A proline sits directly after a cysteine in a loop of this ferredoxin, a small iron-sulfur protein, near a second loop that carries a cysteine of its own. The binder facing this site is an antibody Fv.

Target: MSSLTCSLVKERCIACGLCAVYAPEIFDYDEEGIVLFTQEPTSTHQYIANDQYDATLKAYQKCPVRAILIEKE

Starting design: VH: QVQLVESGGGVVQPGRSLRLSCAASGFTVSDLFMHWVRQAPGKGLEWVAVILYLTGKKYYTDSVKGRFTISRDNSKNTLYLQMNTLRAEDTAVYYCARHDTEKYDDGSLLLDVWGKGTTVTVSS VL: DIQMTQSPSSLSASVGDRVTITCRASQSLYSPVNWYQQKPGKAPKLLIYANDNLESGVPSRFSGSGSGTDFTLTISSLQPEDFATYYCQQNDGIPITFGGGTKVEIK

Modelled complex:
């Protein structure tokens, strides 16, 4: 089974709040509203579980500035 | 009908203030990203400011930071641009514009509806 | 800031001509580019979003393409109502920036 990897470009994030609307189990925010991973707050890369693929892809598509990147491995 | 109508432009001296208004109809300003874009006489478009609907976060182009404030009054369905310490280079037509984030599958910032513009002239 | 260098700055063409306008970003973009049309004395209007999608009501003679640093707007058969200035726009970060514009004049 190929895995989905999600990367964060935090310097691009504009604190729009949409990431957790679409993928609340994957994304959270720091005190400035900049995106981070809920389970790994200091990481900028995370493997995404299969049941979270659709939510993560939607957060990626809806991000106004592409602060979330998706890579299929 | 979706419509944006700006007002509050005028001729002012450098150092003075103006407040621009943008009355929205056919949608709710607090549901969408709202922007100001300006165009100096004979020049191209320059993005000025945005307010993000969900978080209320505000962003500005560098030349206006600390002088301009974008805001909204949801009870009046109106966007504002407070312009303090005006300079000659702020002379422009000011447009408000929106980004309907639900209309488009791709969420990349775009300006799908624009107002008619209001003219600000800063001269001594 | 990301600069969008738009060329040509102006052009003259005949009705029926194919017109191509280009935009070059100062760095490779992750986000797609949008295009706007502005007629004299009027507000801009959205033409093309996300590189190559027509906004509702835009004639099919308009098309967009590109990726990375190079983006184009094409008018396949120029019509008299296409006299306007065209702007590209990037959104890979704040601030949002526009190209300098291309004024299209009909001979």
């Amino acid at each position: 089974m190929s895995s989905l990897t999600c990367s964060l470009v935090k310097e691009r994030c504009i604190a729009c709040g949409l990431c957790a609307v679409y993928a609340p189990e994957i994304f959270d925010y720091d005190e400035e509203g900049i995106v981070l991973f809920t389970q790994e707050p200091t990481s900028t890369h995370q493997y995404i579980a299969n049941d979270q693929y659709d939510a993560t892809l939607k957060a990626y598509q809806k991000c106004p500035v592409r602060a979330i990147l998706i890579e299929k491995e | 009908q979706v419509q944006l109508v700006e007002s509050g432009g005028g001729v002012v001296q450098p150092g003075r203030s103006l407040r621009l208004s943008c009355a929205a109809s056919g949608f709710t300003v607090s549901d969408l990203f709202m922007h100001w874009v300006r165009q100096a006489p004979g020049k191209g478009l320059e993005w000025v400011a945005v307010i993000l609907y969900l978080t209320g976060k505000k962003y500005y182009t560098d030349s206006v930071k600390g002088r301009f404030t974008i805001s909204r009054d949801n009870s009046k369905n109106t966007l504002y641009l407070q312009m303090n310490t005006l300079r000659a280079e702020d002379t422009a037509v000011y447009y408000c514009a929106r980004h309907d984030t639900e209309k488009y599958d791709d969420g990349s910032l775009l300006l799908d509806v624009w107002g008619k513009g209001t003219t600000v002239t800063v001269s001594s | 800031d990301i600069q969008m260098t738009q060329s040509p700055s102006s052009l003259s063409a005949s009705v029926g001509d194919r017109v191509t306008i280009t935009c070059r970003a100062s760095q490779s973009l992750y986000s797609p580019v949008n295009w706007y049309q502005q007629k004299p004395g009027k507000a801009p209007k959205l033409l093309i979003y996300a590189n190559d999608n027509l906004e509702s009501g835009v004639p099919s003679r308009f098309s967009g393409s590109g990726s990375g640093t190079d983006f184009t707007l094409t008018i396949s058969s120029l019509q008299p109502e296409d006299f306007a200035t065209y702007y590209c726009q990037q959104n890979d970060g704040i601030p949002i920036t526009f190209g300098g514009g291309t004024k299209v004049e009909i001979k």

Binder residues carry H: (heavy chain) or L: (light chain), and target residues have no prefix. Numbering runs sequentially along each chain, not by an antibody scheme. Every structure and outcome here is computed, not measured. Each candidate is built on the working design, the best so far, and compared with it.

## Candidate 1

H:F33 rests on the proline, P64, while H:Y59 packs against I14 and hydrogen-bonds to its backbone. The H:T101 backbone bonds to K62, which H:E102 only grazes. Would H:F33V, H:Y59E, H:T101S and H:E102W together alter binding?

Prediction: Yes, it becomes far weaker. No reliable pose emerges. Losing two aromatic contacts may matter, but no swap is isolated.

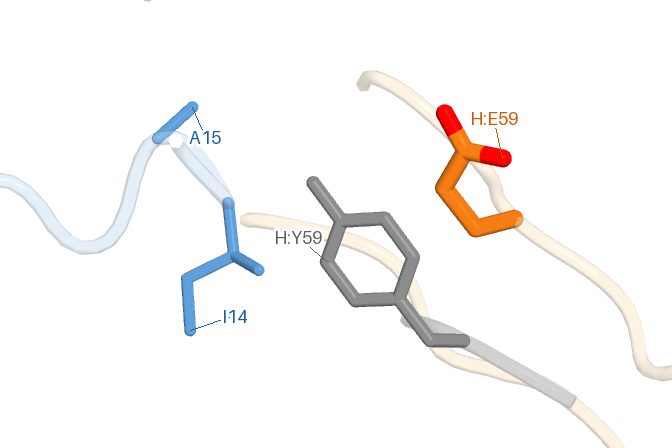
H:Y59E beside I14 and A15, with the old side chain gray, the new one orange and target residues blue. Only one of the repeated predictions is pictured each time, with dashes for its possible hydrogen bonds; some don't hold up in repeat predictions, and the text doesn't count them.

## Candidate 2

H:L109, in CDR-H3, packs on P64 and makes a backbone-to-backbone hydrogen bond with it. True or false: H:L109N costs binding.

Prediction: True, binding weakens. Asparagine only brushes P64 and V65, although H:T101 gains contact with L18. A polar amide is probably a poor partner for the nonpolar proline ring.

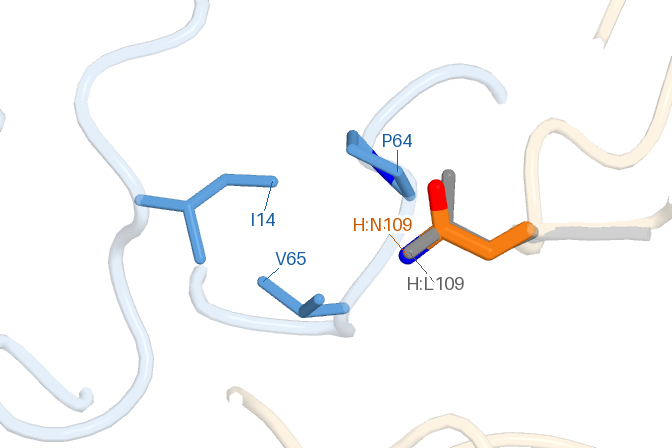
H:L109N with I14, P64 and V65.

## Candidate 3

In CDR-H2, H:L52 covers I14 and C16, and H:L54 covers G17 and L18. H:L109 holds P64, and L:S31 skims V65 and R66. After H:L52I, H:L54E, H:L109M and L:S31N, how well does the antibody bind?

Prediction: Probably less well. Isoleucine keeps its partners and asparagine adds hydrogen bonds to P64 and R66. However, glutamate leaves L18 and methionine loses the backbone bond to P64. Either loss could contribute.

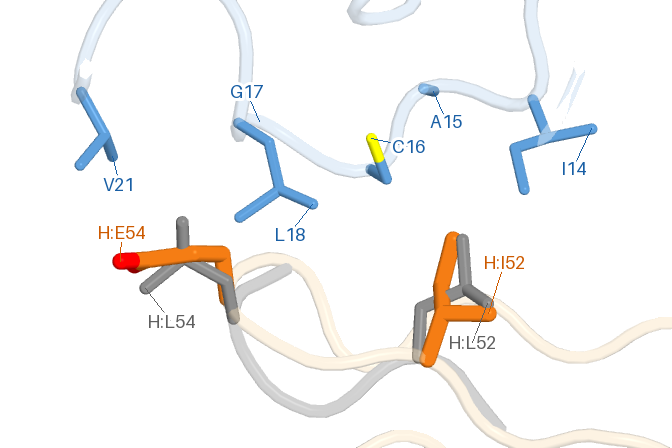
H:L54E and H:L52I facing I14, C16, G17 and L18.

## Candidate 4

H:L52 lies against I14 and C16, and H:L109 against P64. How do H:L52N and H:L109M look for binding?

Prediction: Very poor, with no dependable pose. The previous candidate holds a pose with the same methionine, so suspicion falls on the polar asparagine, without proof.

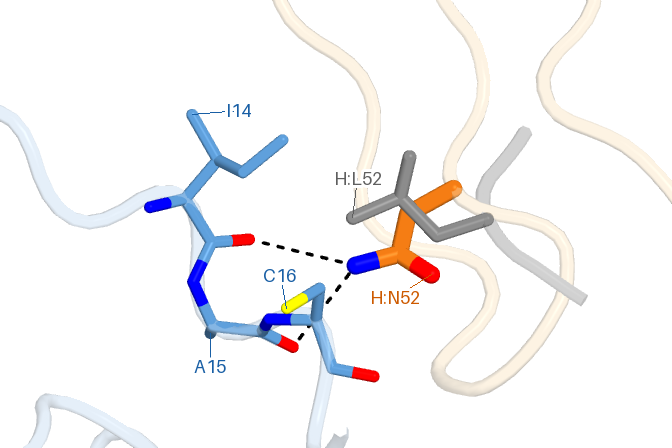
H:L52N beside I14, A15 and C16.

## Candidate 5

H:D105, in CDR-H3, hardly reaches Q61 and K62. How does H:D105L change affinity?

Prediction: It probably stays about the same. Leucine packs on Q61, but this polar stretch of helix may offer little reward for a hydrophobic side chain. The aspartate stays.

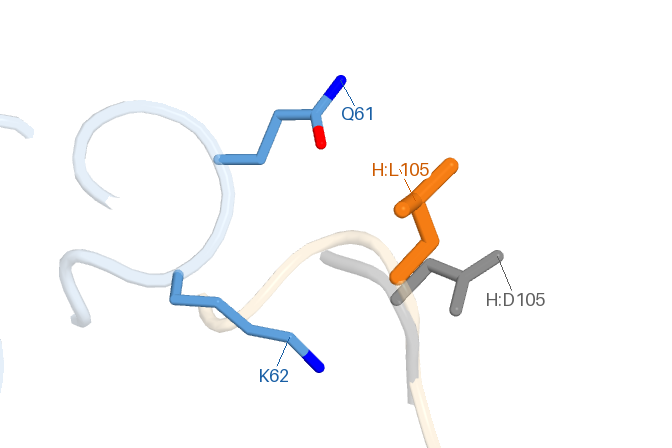
H:D105L near Q61 and K62.

## Candidate 6

H:T55 bonds to the A15 backbone and touches C16, while H:G107 pairs backbones with Q61. L:Y30 lies across R12, R66 and L69, and L:P32 grazes R66. What would you expect from H:T55I, H:G107N, L:Y30D and L:P32D?

Prediction: Expect much weaker binding. The aspartates form salt bridges with R12 and R66, and asparagine adds a bond to the K62 backbone. Yet isoleucine loses hold of the target, H:L54 leaves L18 and H:T101 loses its K62 bond. The charge pairs apparently cannot offset these losses.

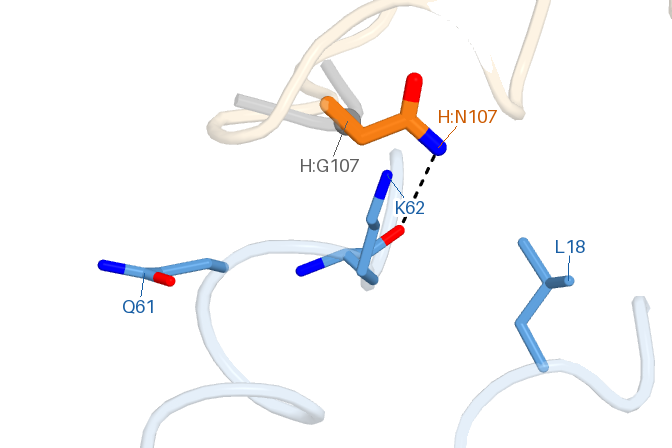
H:G107N with L18, Q61 and K62.

## Candidate 7

H:L109 meets P64 through both side chain and backbone. Would H:L109Y make the antibody bind any differently?

Prediction: Yes, far more weakly. Tyrosine keeps both interactions and reaches I14, while H:F33 gains C16 and L18. These contacts do not explain the drop, though the ring may be too bulky here.

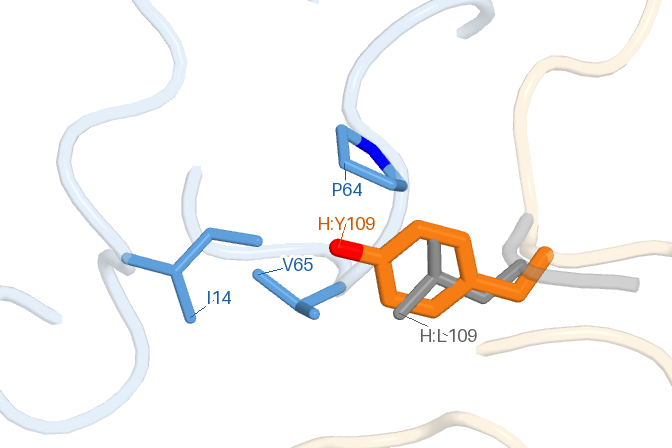
H:L109Y among I14, P64 and V65.

## Candidate 8

H:L54 covers G17 and L18, and H:S108 hydrogen-bonds to R66. L:Y30 packs on R12, R66 and L69, and the L:D92 backbone bonds to R12. True or false: combining H:L54Y, H:S108K, L:Y30K and L:D92R costs binding.

Prediction: True, some binding is lost. Tyrosine reaches V21, and H:K108 bonds to the backbones of Y60, Q61 and C63. But L:K30 has no lasting contact, and H:Y104 and H:G107 lose their backbone bonds to K62 and Q61. L:R92 also sits close to R12, where like charges probably repel.

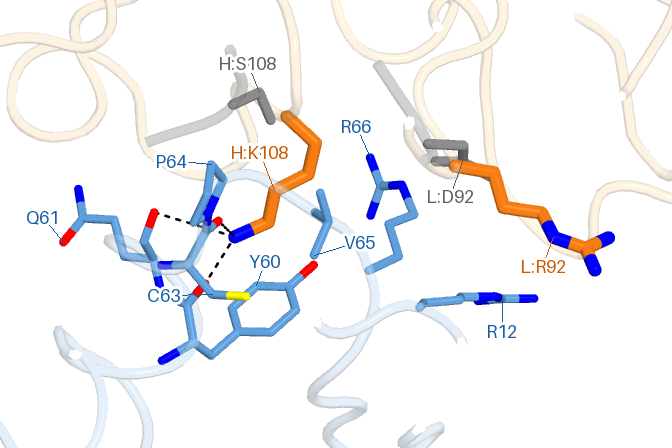
H:S108K and L:D92R with R12, Y60, Q61, C63 and R66.

## Candidate 9

H:D106, in CDR-H3, forms a salt bridge with R66. After H:D106Y, how well does the antibody bind?

Prediction: Probably about as well as before. Tyrosine gives up the bridge and only brushes Q61, while contacts shift elsewhere, including a new H:E102 backbone bond to K62. The bridge seems dispensable, but the swap is not kept.

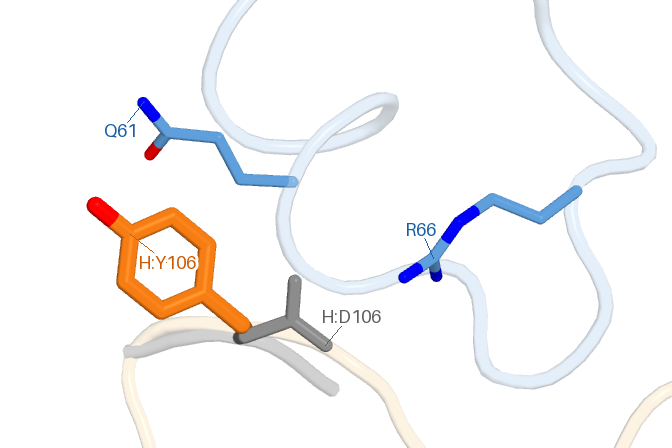
H:D106Y near Q61 and R66.

## Candidate 10

H:F33 touches P64, H:L52 covers I14 and C16, H:S108 bonds to R66, and L:Y30 spans R12, R66 and L69. How do H:F33Q, H:L52K, H:S108Y and L:Y30W look for binding?

Prediction: Very poor; the complex has no trustworthy pose. Putting polar and charged groups against nonpolar residues is a plausible cause, though the swaps cannot be separated.

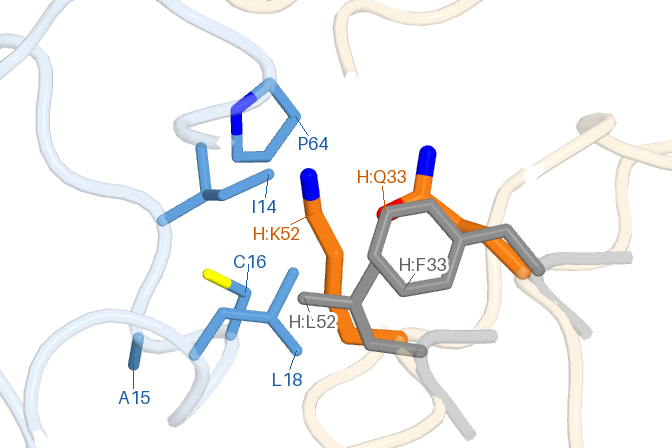
H:L52K and H:F33Q, laid onto the earlier design's pose, with I14, C16, L18 and P64.

## Candidate 11

H:L52 makes nonpolar contact with I14 and C16. How does H:L52Q change affinity?

Prediction: It probably falls. Glutamine still packs on both residues and even hydrogen-bonds to their backbones. Those bonds may not repay the cost of stripping water from an amide.

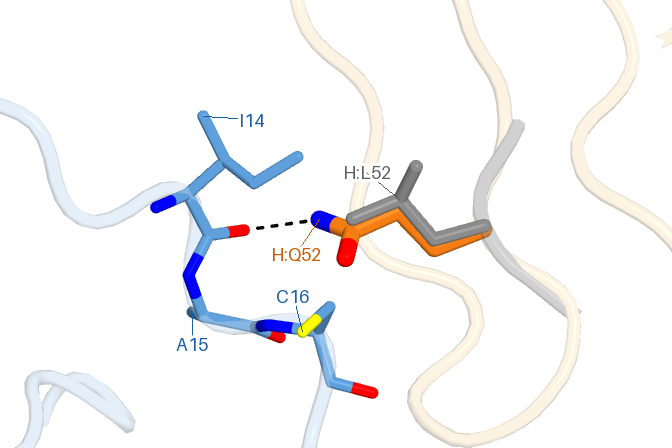
H:L52Q against I14, A15 and C16.

## Candidate 12

L:D92, in CDR-L3, bonds to R12 through its backbone. What would you expect from L:D92N?

Prediction: Expect stronger binding, probably. Asparagine removes a negative charge at similar size and makes no consistent target contact, while H:K57 slips off A15. The contacts leave this gain unexplained. L:D92N joins the working design.

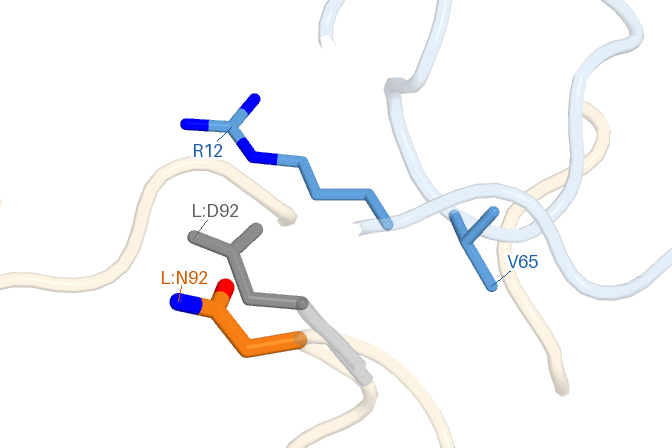
L:D92N near R12 and V65.

## Candidate 13

H:T28, in CDR-H1, has no regular target contact, while H:D106 pairs with R66. Would H:T28S and H:D106S alter binding?

Prediction: Yes, it becomes stronger. H:S28 stays clear of the target and H:S106 merely grazes Q61. Elsewhere, H:F33 trades P64 for L18, H:D105 packs on Q61, L:Y30 gains V65 and L:I94 leaves I14. This resettling may be what helps, but neither swap can claim it alone. Both are carried forward.

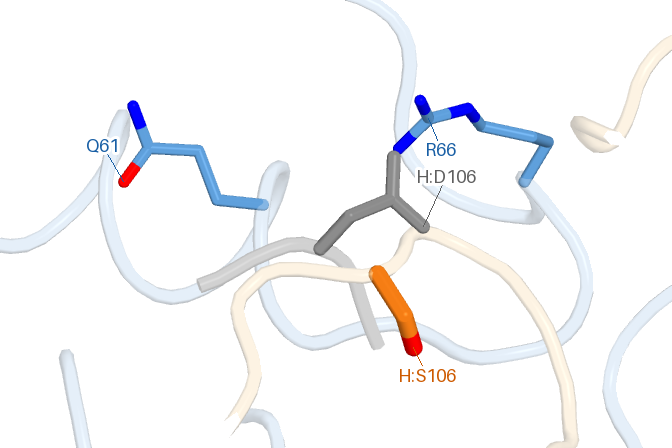
H:D106S near Q61 and R66.

## Candidate 14

H:F33 now packs on C16 and L18, while H:K57 skims I14 and A15. True or false: H:F33Y with H:K57M costs binding.

Prediction: True, and the loss is large. Methionine stays marginal, and tyrosine contacts P64 in place of C16 and L18. CDR-H3 loses backbone bonds to Q61 and K62 and a salt bridge to K58. The added hydroxyl may disturb the fit, although it is not tested alone.

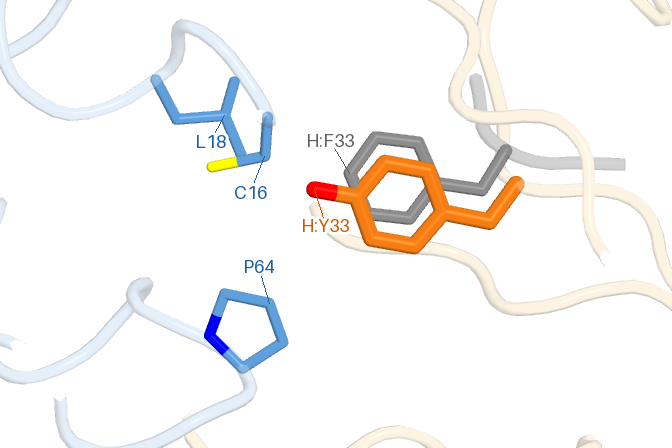
H:F33Y among C16, L18 and P64.

## Candidate 15

H:D105 now forms salt bridges with K58 and K62 and packs on Q61. L:S31 lightly touches P64, V65 and R66. After H:D105H and L:S31R, how well does the antibody bind?

Prediction: Probably far less well. Histidine loses the bridges. Arginine bonds to the C63 and P64 backbones but crowds R66, and L:N91 loses its bond to P64. Lost attraction and added repulsion may both contribute.

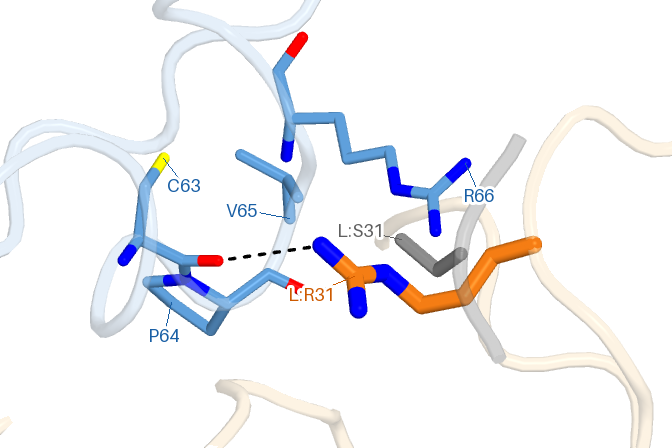
L:S31R with C63, P64, V65 and R66.

## Candidate 16

H:L32 makes no stable contact, H:Y59 packs on and bonds to I14, H:G107 pairs backbones with Q61, and L:S31 skims P64, V65 and R66. How do H:L32A, H:Y59L, H:G107Q and L:S31T look for binding?

Prediction: Promising; binding improves. Alanine stays out of contact, and leucine still covers I14 without the hydrogen bond. Glutamine keeps the Q61 bond, hydrogen-bonds to Y60 and packs on Y60, Q61 and R66. Threonine settles on V65 and R66, and H:L54 reaches V21. Fuller packing probably helps, though credit cannot be divided. All four swaps are kept.

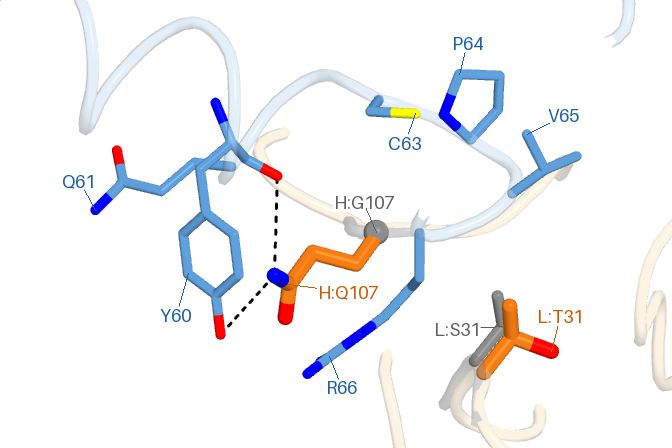
H:G107Q and L:S31T with Y60, Q61, V65 and R66.

## The resulting design

Candidate 16 is the best overall, with a confidently modelled interface and predicted binding far stronger than at the start. It carries H:T28S, H:L32A, H:Y59L, H:D106S, H:G107Q, L:S31T and L:D92N.

Final design: VH: QVQLVESGGGVVQPGRSLRLSCAASGFSVSDAFMHWVRQAPGKGLEWVAVILYLTGKKLYTDSVKGRFTISRDNSKNTLYLQMNTLRAEDTAVYYCARHDTEKYDSQSLLLDVWGKGTTVTVSS VL: DIQMTQSPSSLSASVGDRVTITCRASQSLYTPVNWYQQKPGKAPKLLIYANDNLESGVPSRFSGSGSGTDFTLTISSLQPEDFATYYCQQNNGIPITFGGGTKVEIK

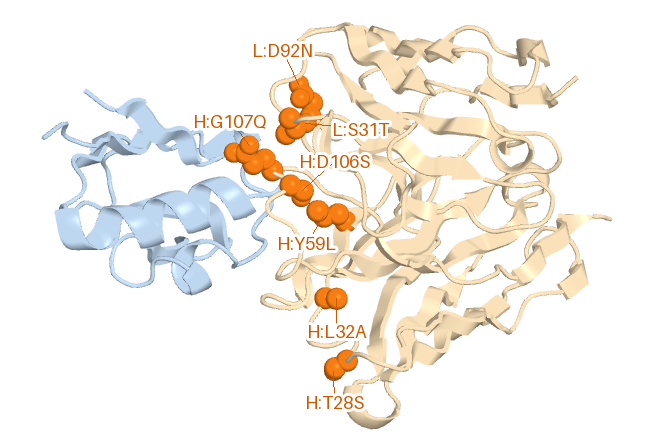
The final complex, target pale blue and binder pale orange, with side chains that differ from the start as orange spheres.

## What this target wants

The predictions favor nonpolar cover for the loop from I14 to L18, supplied by H:F33 and leucines at H:52, H:54 and H:59, with H:T55 bonding to the A15 backbone. On P64 they prefer leucine at H:109 to either asparagine or tyrosine.

Along the helix from K58 to K62, the favored design is polar. CDR-H3 makes backbone bonds to Q61 and K62, H:D105 pairs with the lysines, and H:Q107 reaches Y60. Around R12, V65 and R66, it uses neutral residues, L:Y30 and L:T31, and needs no acid at H:106 or L:92.

The predictions argue against polar groups at H:52 and, less certainly, against replacing H:F33 or placing positive charges beside the target's arginines. Extra hydrogen bonds and salt bridges do not by themselves signal better predicted binding.